# Tuning a minibinder against a universal stress protein

The target was a universal stress protein family protein from Anaerotignum.

Target sequence: MKTKKENILVLVTAGKESKRFMELAKDAAKAGNGDLYILHVAQGENILESGEMYEMQRLANYGCRLGGQVCLCCEQDVAAYISRFAREKDITGVLLEPPVKKEKKSIWKELLERIAALLPPGTCLLSERELAAAAV

Starting binder, 80 residues: SYNVEIRLRLSKKVLKALKKKLKEFAEDNDDDDDDYLFTVEEISDDNEYSFKFDSKYLDDFFELLKEALVAVAAEDDDDN

The predicted pose of the binder on its target:
Amino acid sequence: MKTKKENILVLVTAGKESKRFMELAKDAAKAGNGDLYILHVAQGENILESGEMYEMQRLANYGCRLGGQVCLCCEQDVAAYISRFAREKDITGVLLEPPVKKEKKSIWKELLERIAALLPPGTCLLSERELAAAAV
Amino acid sequence: SYNVEIRLRLSKKVLKALKKKLKEFAEDNDDDDDDYLFTVEEISDDNEYSFKFDSKYLDDFFELLKEALVAVAAEDDDDN
């Protein structure tokens, strides 16, 4: 019988869909008897000016209530950071919340492709739509 | 134990102000663990620091960070 834990990392944007993405990731981690990790990557170093600290605080509180370990950071190369995080925490699945701006779809797709290329062996990108369908 | 990690790039001035506030908070809220409610670690030479703590102090951490940032910004804007 396989006893490997399915540790799930979810990247959230601190937006209105972030709670739903954290819940999907929690359900995946629970199903795999693994741990939930919640990551938010802030842009730049001026987090007070954007009101971003309040949103990060709200989402961090929620993520901790779900039983997750919350990590907030500032990184310029998000894909490289996720790869390092996945190795350090033995992540088996990564779920990424897309940005709100629809006109940036191609940039988002390129980011996903870079993450997929950099993830360590044994770590997979998860599909929000597949996880949401399984939960229904 | 901890369930929050926050990694920030901070100037030396902000880091010093924040560490002072975290220490004062820990002294005022001493419980069974008298000296490390917040773990601070330098990640690299690049002014990046990791702060690890229990989520019951999450709101306090953000308030102290805001206070440190404001205090240093006021010093930088000081003019004669």

All the structures and binding outcomes here were computed predictions, and none was measured in an experiment.

## The strand pairing and the helix beside it

Honestly, the I6V mutant looked like a wash in the prediction. Position 6 sat in the binder's first strand, where Ile6 rested against the target's Leu72. Valine, one carbon smaller, kept that contact, and the binder's Tyr2 picked up packing and a hydrogen bond with target Gln69. The extra carbon seemed dispensable. The starting design remained the incumbent, the best design so far and the parent of the next mutant.

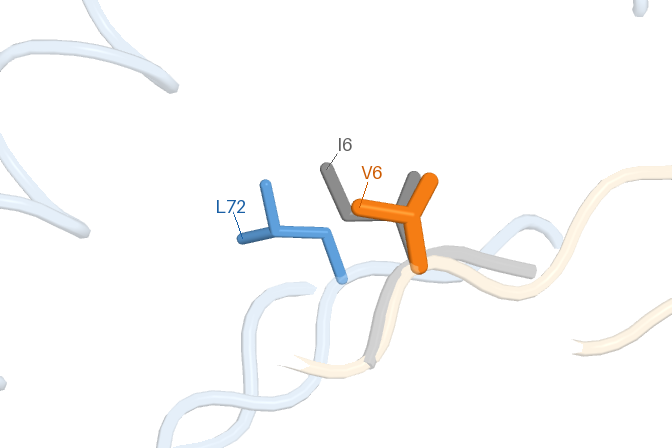
I6V beside target Leu72, with the old side chain in gray, the new one in orange and the target's residues in blue. The close-ups each come from a single predicted structure, whose polar contacts are dashed; the text counts only contacts that most of the models share.

Introducing D59Y+F62I+K66H into the binder decreased its predicted affinity for the target. All three mutations lay in the binder's second helix. Asp59 had hydrogen-bonded to target Gln57 and Asn61, whereas tyrosine only leaned on Gln57. Ile62 kept the contact with target Met53 but exchanged Gln57 for Leu48, and His66 left Met53 and merely grazed Leu48. The binder's Leu58 also came away from target Ala60 and Asn61. The helix may have been less well seated, though no single mutation could be blamed.

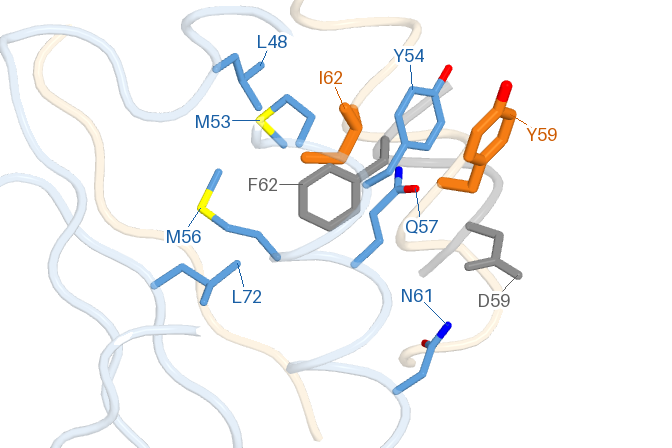
F62I and D59Y among target residues including Leu48, Met53, Gln57 and Asn61.

The model suggested that V4W left affinity for the target far lower than before. Val4, in the first strand, had only brushed target Cys64 and Val70. Tryptophan pressed against both and reached Ala60, but backbone hydrogen bonds disappeared between binder Asn3 and target Val70, and between binder Glu5 and target Leu72. Such bonds joined the two proteins strand to strand, and the bulky ring probably wedged that pairing open.

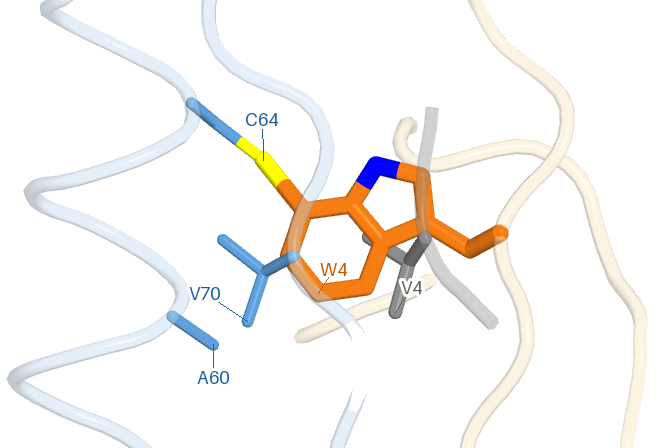
V4W with target Ala60, Cys64 and Val70.

Think of E5D+K66H+L69H as a neutral change for predicted binding. In the first strand, the shorter Asp5 kept its backbone bond to target Val70, let go of Cys71 and Leu72, and turned to Gln69. In the second helix, His66 stayed on target Met53, while His69 settled against Asn46 and Leu48, where leucine had only skimmed Leu48 and Met53. The binder shifted, losing strand contacts at Asn3, Ile6 and Arg7 as its Tyr2 engaged target Asn61 and Cys64. Gains and losses apparently balanced, and the incumbent stayed.

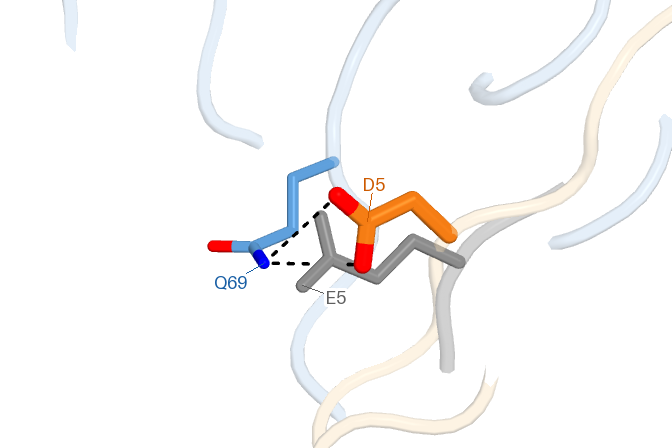
E5D near target Gln69, with the old binder laid onto the new pose.

Following N3Y+K52P+K66H, the modelled complex was much less stable. Tyr3 lost the first strand's bond from that position to the backbone of target Val70, and His66 hardly reached Met53. The binder's Phe62 slipped off Met53 too. Position 52, in the third strand, made no lasting target contact before or after, but proline lacks a backbone NH and tends to disrupt strands. It might have harmed the binder's own fold, although its effect was not isolated.

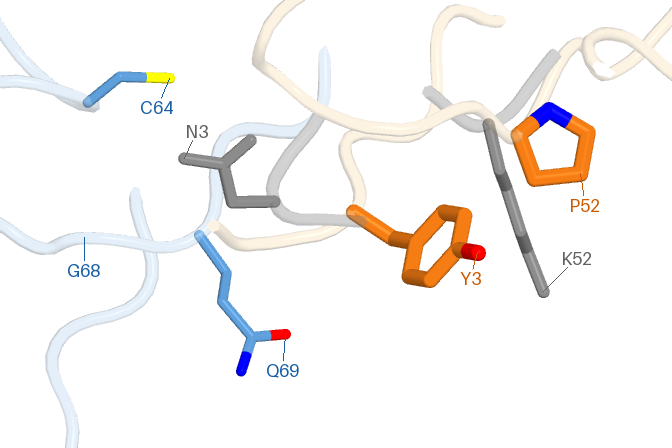
N3Y and K52P, shown with target Cys64, Gly68 and Gln69.

As far as binding the target went, I6L was predicted to be detrimental. Leucine still lay against target Leu72, but the backbone bond between binder Asn3 and target Val70 was gone. Isoleucine and valine both branch at the side-chain carbon nearest the backbone, a shape that favors strands, while leucine branches one carbon farther out. That could explain why valine was tolerated here and leucine was not.

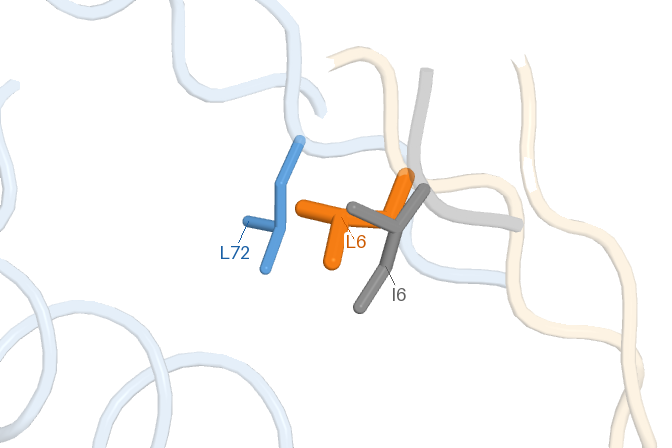
I6L next to target Leu72.

## The helical face

Honestly, the N3Y+K66Y+E75L mutant looked like a big step backward in the model. On the second helix, Tyr66 added target Leu48 to the existing Met53 contact, while the binder's position 75 had no steady partner as glutamate or leucine. Tyr3 again gave up the backbone bond to target Val70. The binder moved, gaining some packing and a salt bridge from its Arg7 to target Glu88, but its Glu5 lost hold of target Cys71 and Leu72. Both mutants carrying N3Y had fared very poorly, which made that mutation a suspect without proving the case.

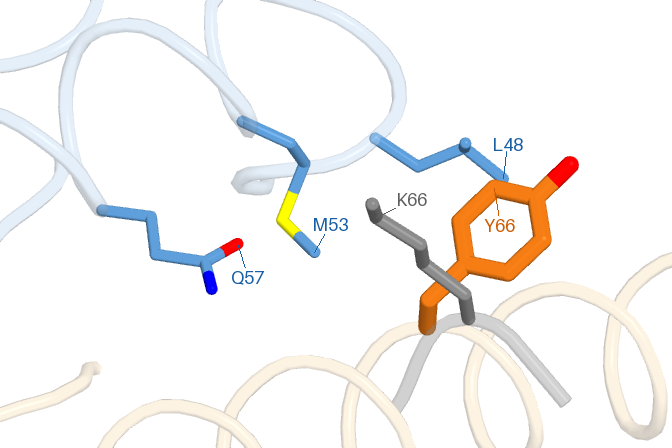
K66Y with target Leu48, Met53 and Gln57.

Introducing L58Q sharply decreased the binder's computed affinity. Leu58, in the second helix, had nestled against target Ala60 and Asn61. Glutamine still touched Ala60 and even hydrogen-bonded to its backbone and to Asn61. However, the binder changed position, and its Asn3 and Glu5 lost their respective backbone bonds to target Val70 and Leu72. A polar amide must shed water to enter an interface, and satisfying this one may also have pulled the strands out of alignment.

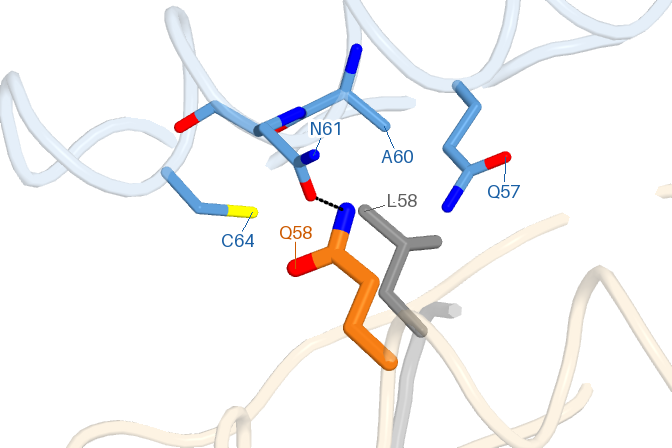
L58Q among target Gln57, Ala60, Asn61 and Cys64.

The model suggested that R9H+F62M+L65I left affinity lower than before. His9, in the first strand, made only glancing contact near target Glu45 and Cys74, much as arginine had. In the second helix, Met62 retained target Met53 and Gln57 and added Met56, while Ile65 lay on Leu48 instead of Met53. These contacts did not clearly explain the decline. Replacing a rigid ring with a flexible chain, or placing a strand-favoring residue in a helix, could have contributed.

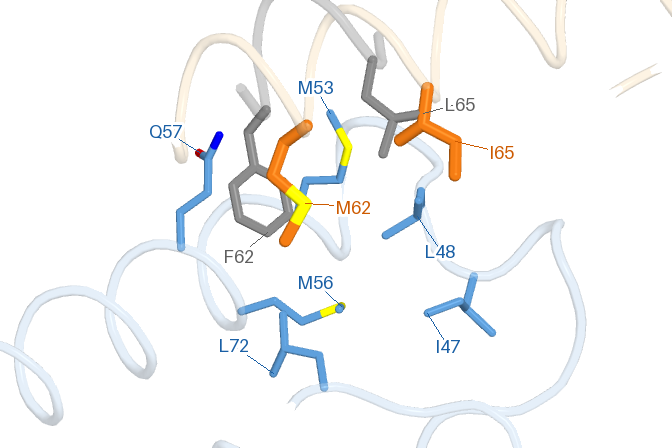
F62M and L65I facing target residues including Leu48, Met53, Met56 and Gln57.

## Charged side chains in and around the interface

Think of R7K as an upgrade to predicted binding. In the first strand, Arg7 had bonded to the backbone of target Leu72, packed against Cys73 and hydrogen-bonded to Tyr81. Lysine preserved all of that. It gave up a salt bridge with target Glu75, but it also no longer sat close to the positive charge of target Arg84, and the binder's Leu8 gained contact with target Leu48. Less repulsion and the added packing plausibly outweighed the lost ion pair. This mutant became the incumbent.

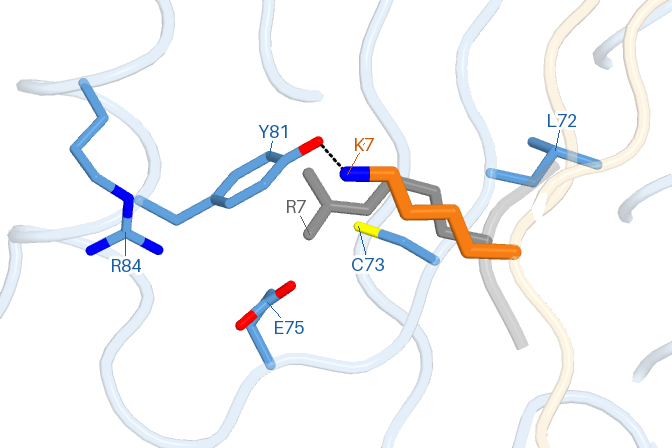
R7K with target Leu72, Cys73, Glu75, Tyr81 and Arg84.

Following I6V+R9K+K66R, the complex was predicted to be more stable than with R7K alone. Val6 kept the contact with target Leu72. In the incumbent, Arg9 had made hydrogen bonds with target Glu45 and Asn46, and lysine replaced them with a salt bridge to Glu45. On the second helix, Arg66 held on to target Met53 while also reaching Tyr54 and hydrogen-bonding to Gln57, a job suited to arginine's long chain and broad polar tip.

Since I6V had been neutral in the starting design, the other two mutations were the likelier contributors, but their effects could not be separated. All three joined R7K in the new incumbent.

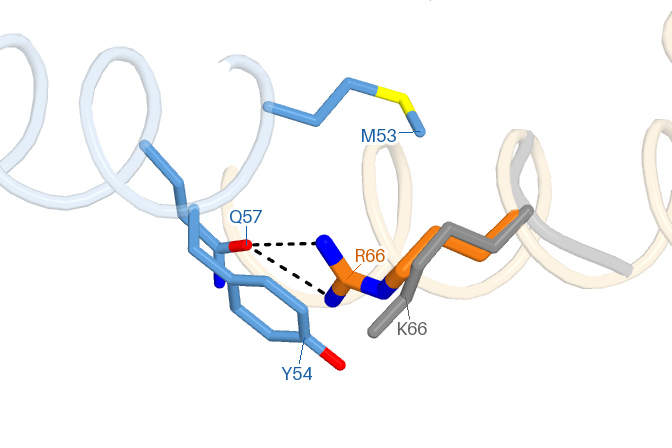
K66R beside target Met53, Tyr54 and Gln57.

As far as modelled binding went, K19E was neutral. Position 19 lay in the binder's first helix, and neither lysine nor glutamate made any consistent contact with the target. Reversing a charge with no partner across the interface apparently mattered little, and the mutation was not kept.

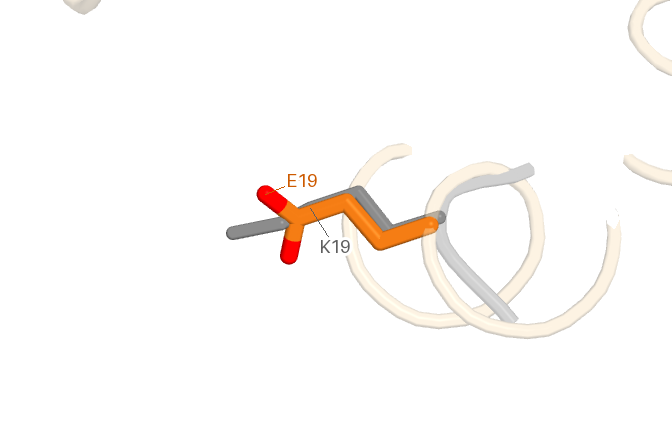
K19E, with no target residue near enough to be drawn.

Honestly, the L10I+E48P+D59L mutant looked like a step backward for predicted binding. In the loop after the first strand, Ile10 lost leucine's contact with target Leu48. Replacing the binder's Glu48 removed a negative charge near target Glu75, but put a proline in the third strand. Leu59 exchanged aspartate's hydrogen bonds to target Gln57 and Asn61 for packing against Met53, Tyr54 and Gln57. The binder repositioned, lifting its Ser55 off target Cys64 and its Leu58 off Ala60 and Asn61. Any relief from charge repulsion seemed too small to cover those losses.

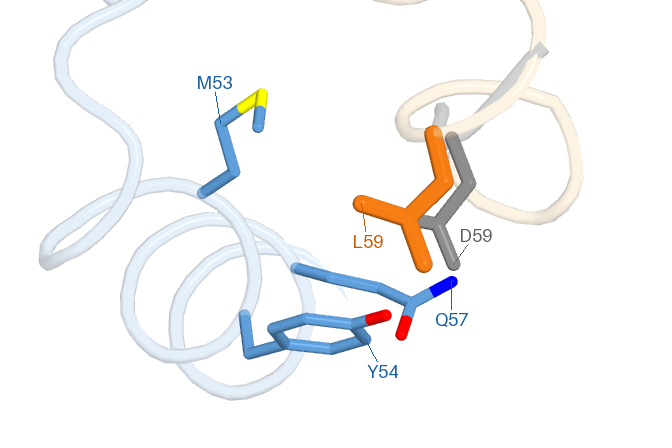
D59L near target Met53, Tyr54 and Gln57, with the old binder superimposed on the new pose.

Introducing D77A left the binder's expected affinity essentially unchanged. This position, near the far end of the second helix, did not steadily engage the target with either side chain. Alanine generally suits helices better than aspartate, but no benefit showed, and the incumbent kept Asp77.

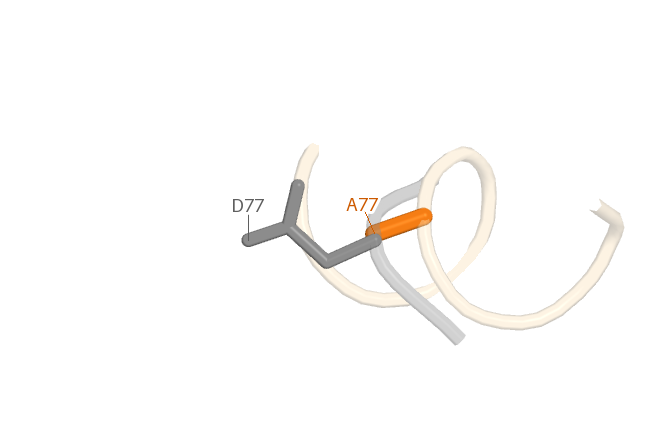
D77A, with no target residue close enough to appear.

## Leu58, Phe62 and the neighboring strand of the binder

The model suggested that L58R left affinity far lower than before. It could not place the mutant on the target reliably, so there were no new contacts to interpret. Leucine had fitted against target Ala60 and Asn61, and a long, charged arginine was probably a poor match for that spot. Together with L58Q, this pointed to a need for a compact, nonpolar side chain.

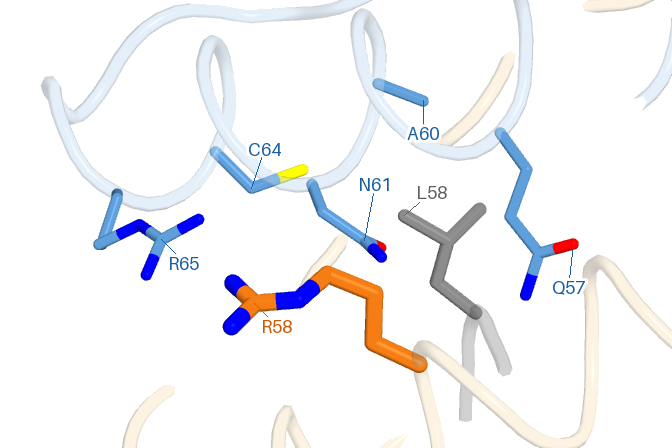
L58R with target Gln57, Ala60, Asn61, Cys64 and Arg65.

Think of V6I+L58M+F62Y as a major downgrade to computed binding. The contacts changed too little to explain so large a drop: Ile6 still met target Leu72, and Met58 still met Ala60 and Asn61. Tyr62 kept target Met53 and Gln57 but traded Leu72 for Met56. Isoleucine had served at position 6 before, so suspicion fell on methionine's flexibility or on tyrosine's hydroxyl in a largely oily patch, though neither mutation was tested alone.

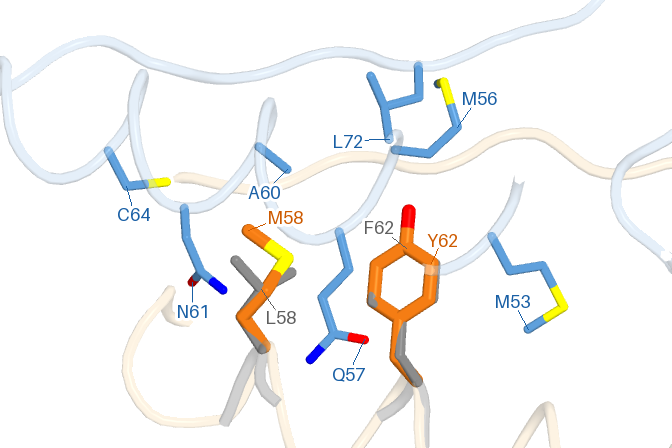
F62Y and L58M with target residues including Met53, Met56, Ala60, Asn61 and Leu72.

Following K7Y+K9L+F62T, the predicted complex was far less stable. No trustworthy arrangement of the two proteins emerged, leaving only the old contacts as clues. The mutations removed the lysine that hydrogen-bonded to target Tyr81, the lysine that paired with Glu45, and the ring that spanned Met53, Gln57 and Leu72. Leucine cannot form a salt bridge and threonine covers much less surface than phenylalanine, so the strand and helix may have been weakened together.

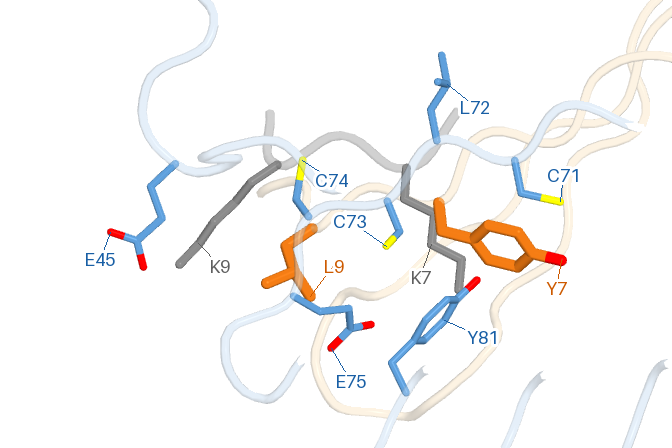
K7Y and K9L beside target residues including Glu45, Leu72, Cys73, Glu75 and Tyr81.

## The whole interface

The best design overall carried I6V+R7K+R9K+K66R. It was predicted to bind better than the starting design, and its interface was modelled with confidence.

Final sequence: SYNVEVKLKLSKKVLKALKKKLKEFAEDNDDDDDDYLFTVEEISDDNEYSFKFDSKYLDDFFELLREALVAVAAEDDDDN

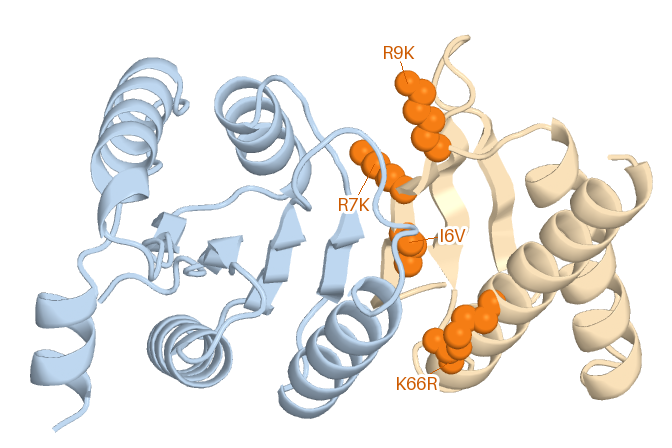
The final complex, with the target in pale blue, the binder in pale orange and the side chains that differ from the start as orange spheres.

The predictions favored a binder that paired its first strand with the target, using the backbone of positions 3, 5 and 7 to bond to target Val70 and Leu72. Along that strand they preferred a small residue such as valine at position 4, valine or isoleucine at 6, and lysine over arginine at 7. The best design also had Lys9 opposite target Glu45, with Leu8 and Leu10 covering target Ile47 and Leu48.

On the second helix, the clearest preference was for leucine at 58, against target Ala60 and Asn61. Evidence from combined mutations also favored a hydrogen-bonding aspartate at 59 for target Gln57 and Asn61, phenylalanine at 62 between Met53 and Leu72, and arginine at 66 reaching Tyr54 and Gln57. The binder's Leu65 and Leu69 completed the nonpolar cover over target Leu48 and Met53.

The changes to avoid, according to the predictions, were a bulky ring at position 4, leucine at 6, and polar or charged side chains at 58. Tyrosine at 3 and prolines in the third strand were suspect, though never tested alone, while single mutations away from the interface at 19 and 77 made little difference. Overall, the model favored conservative substitutions that kept both the strand and the helix seated on the target.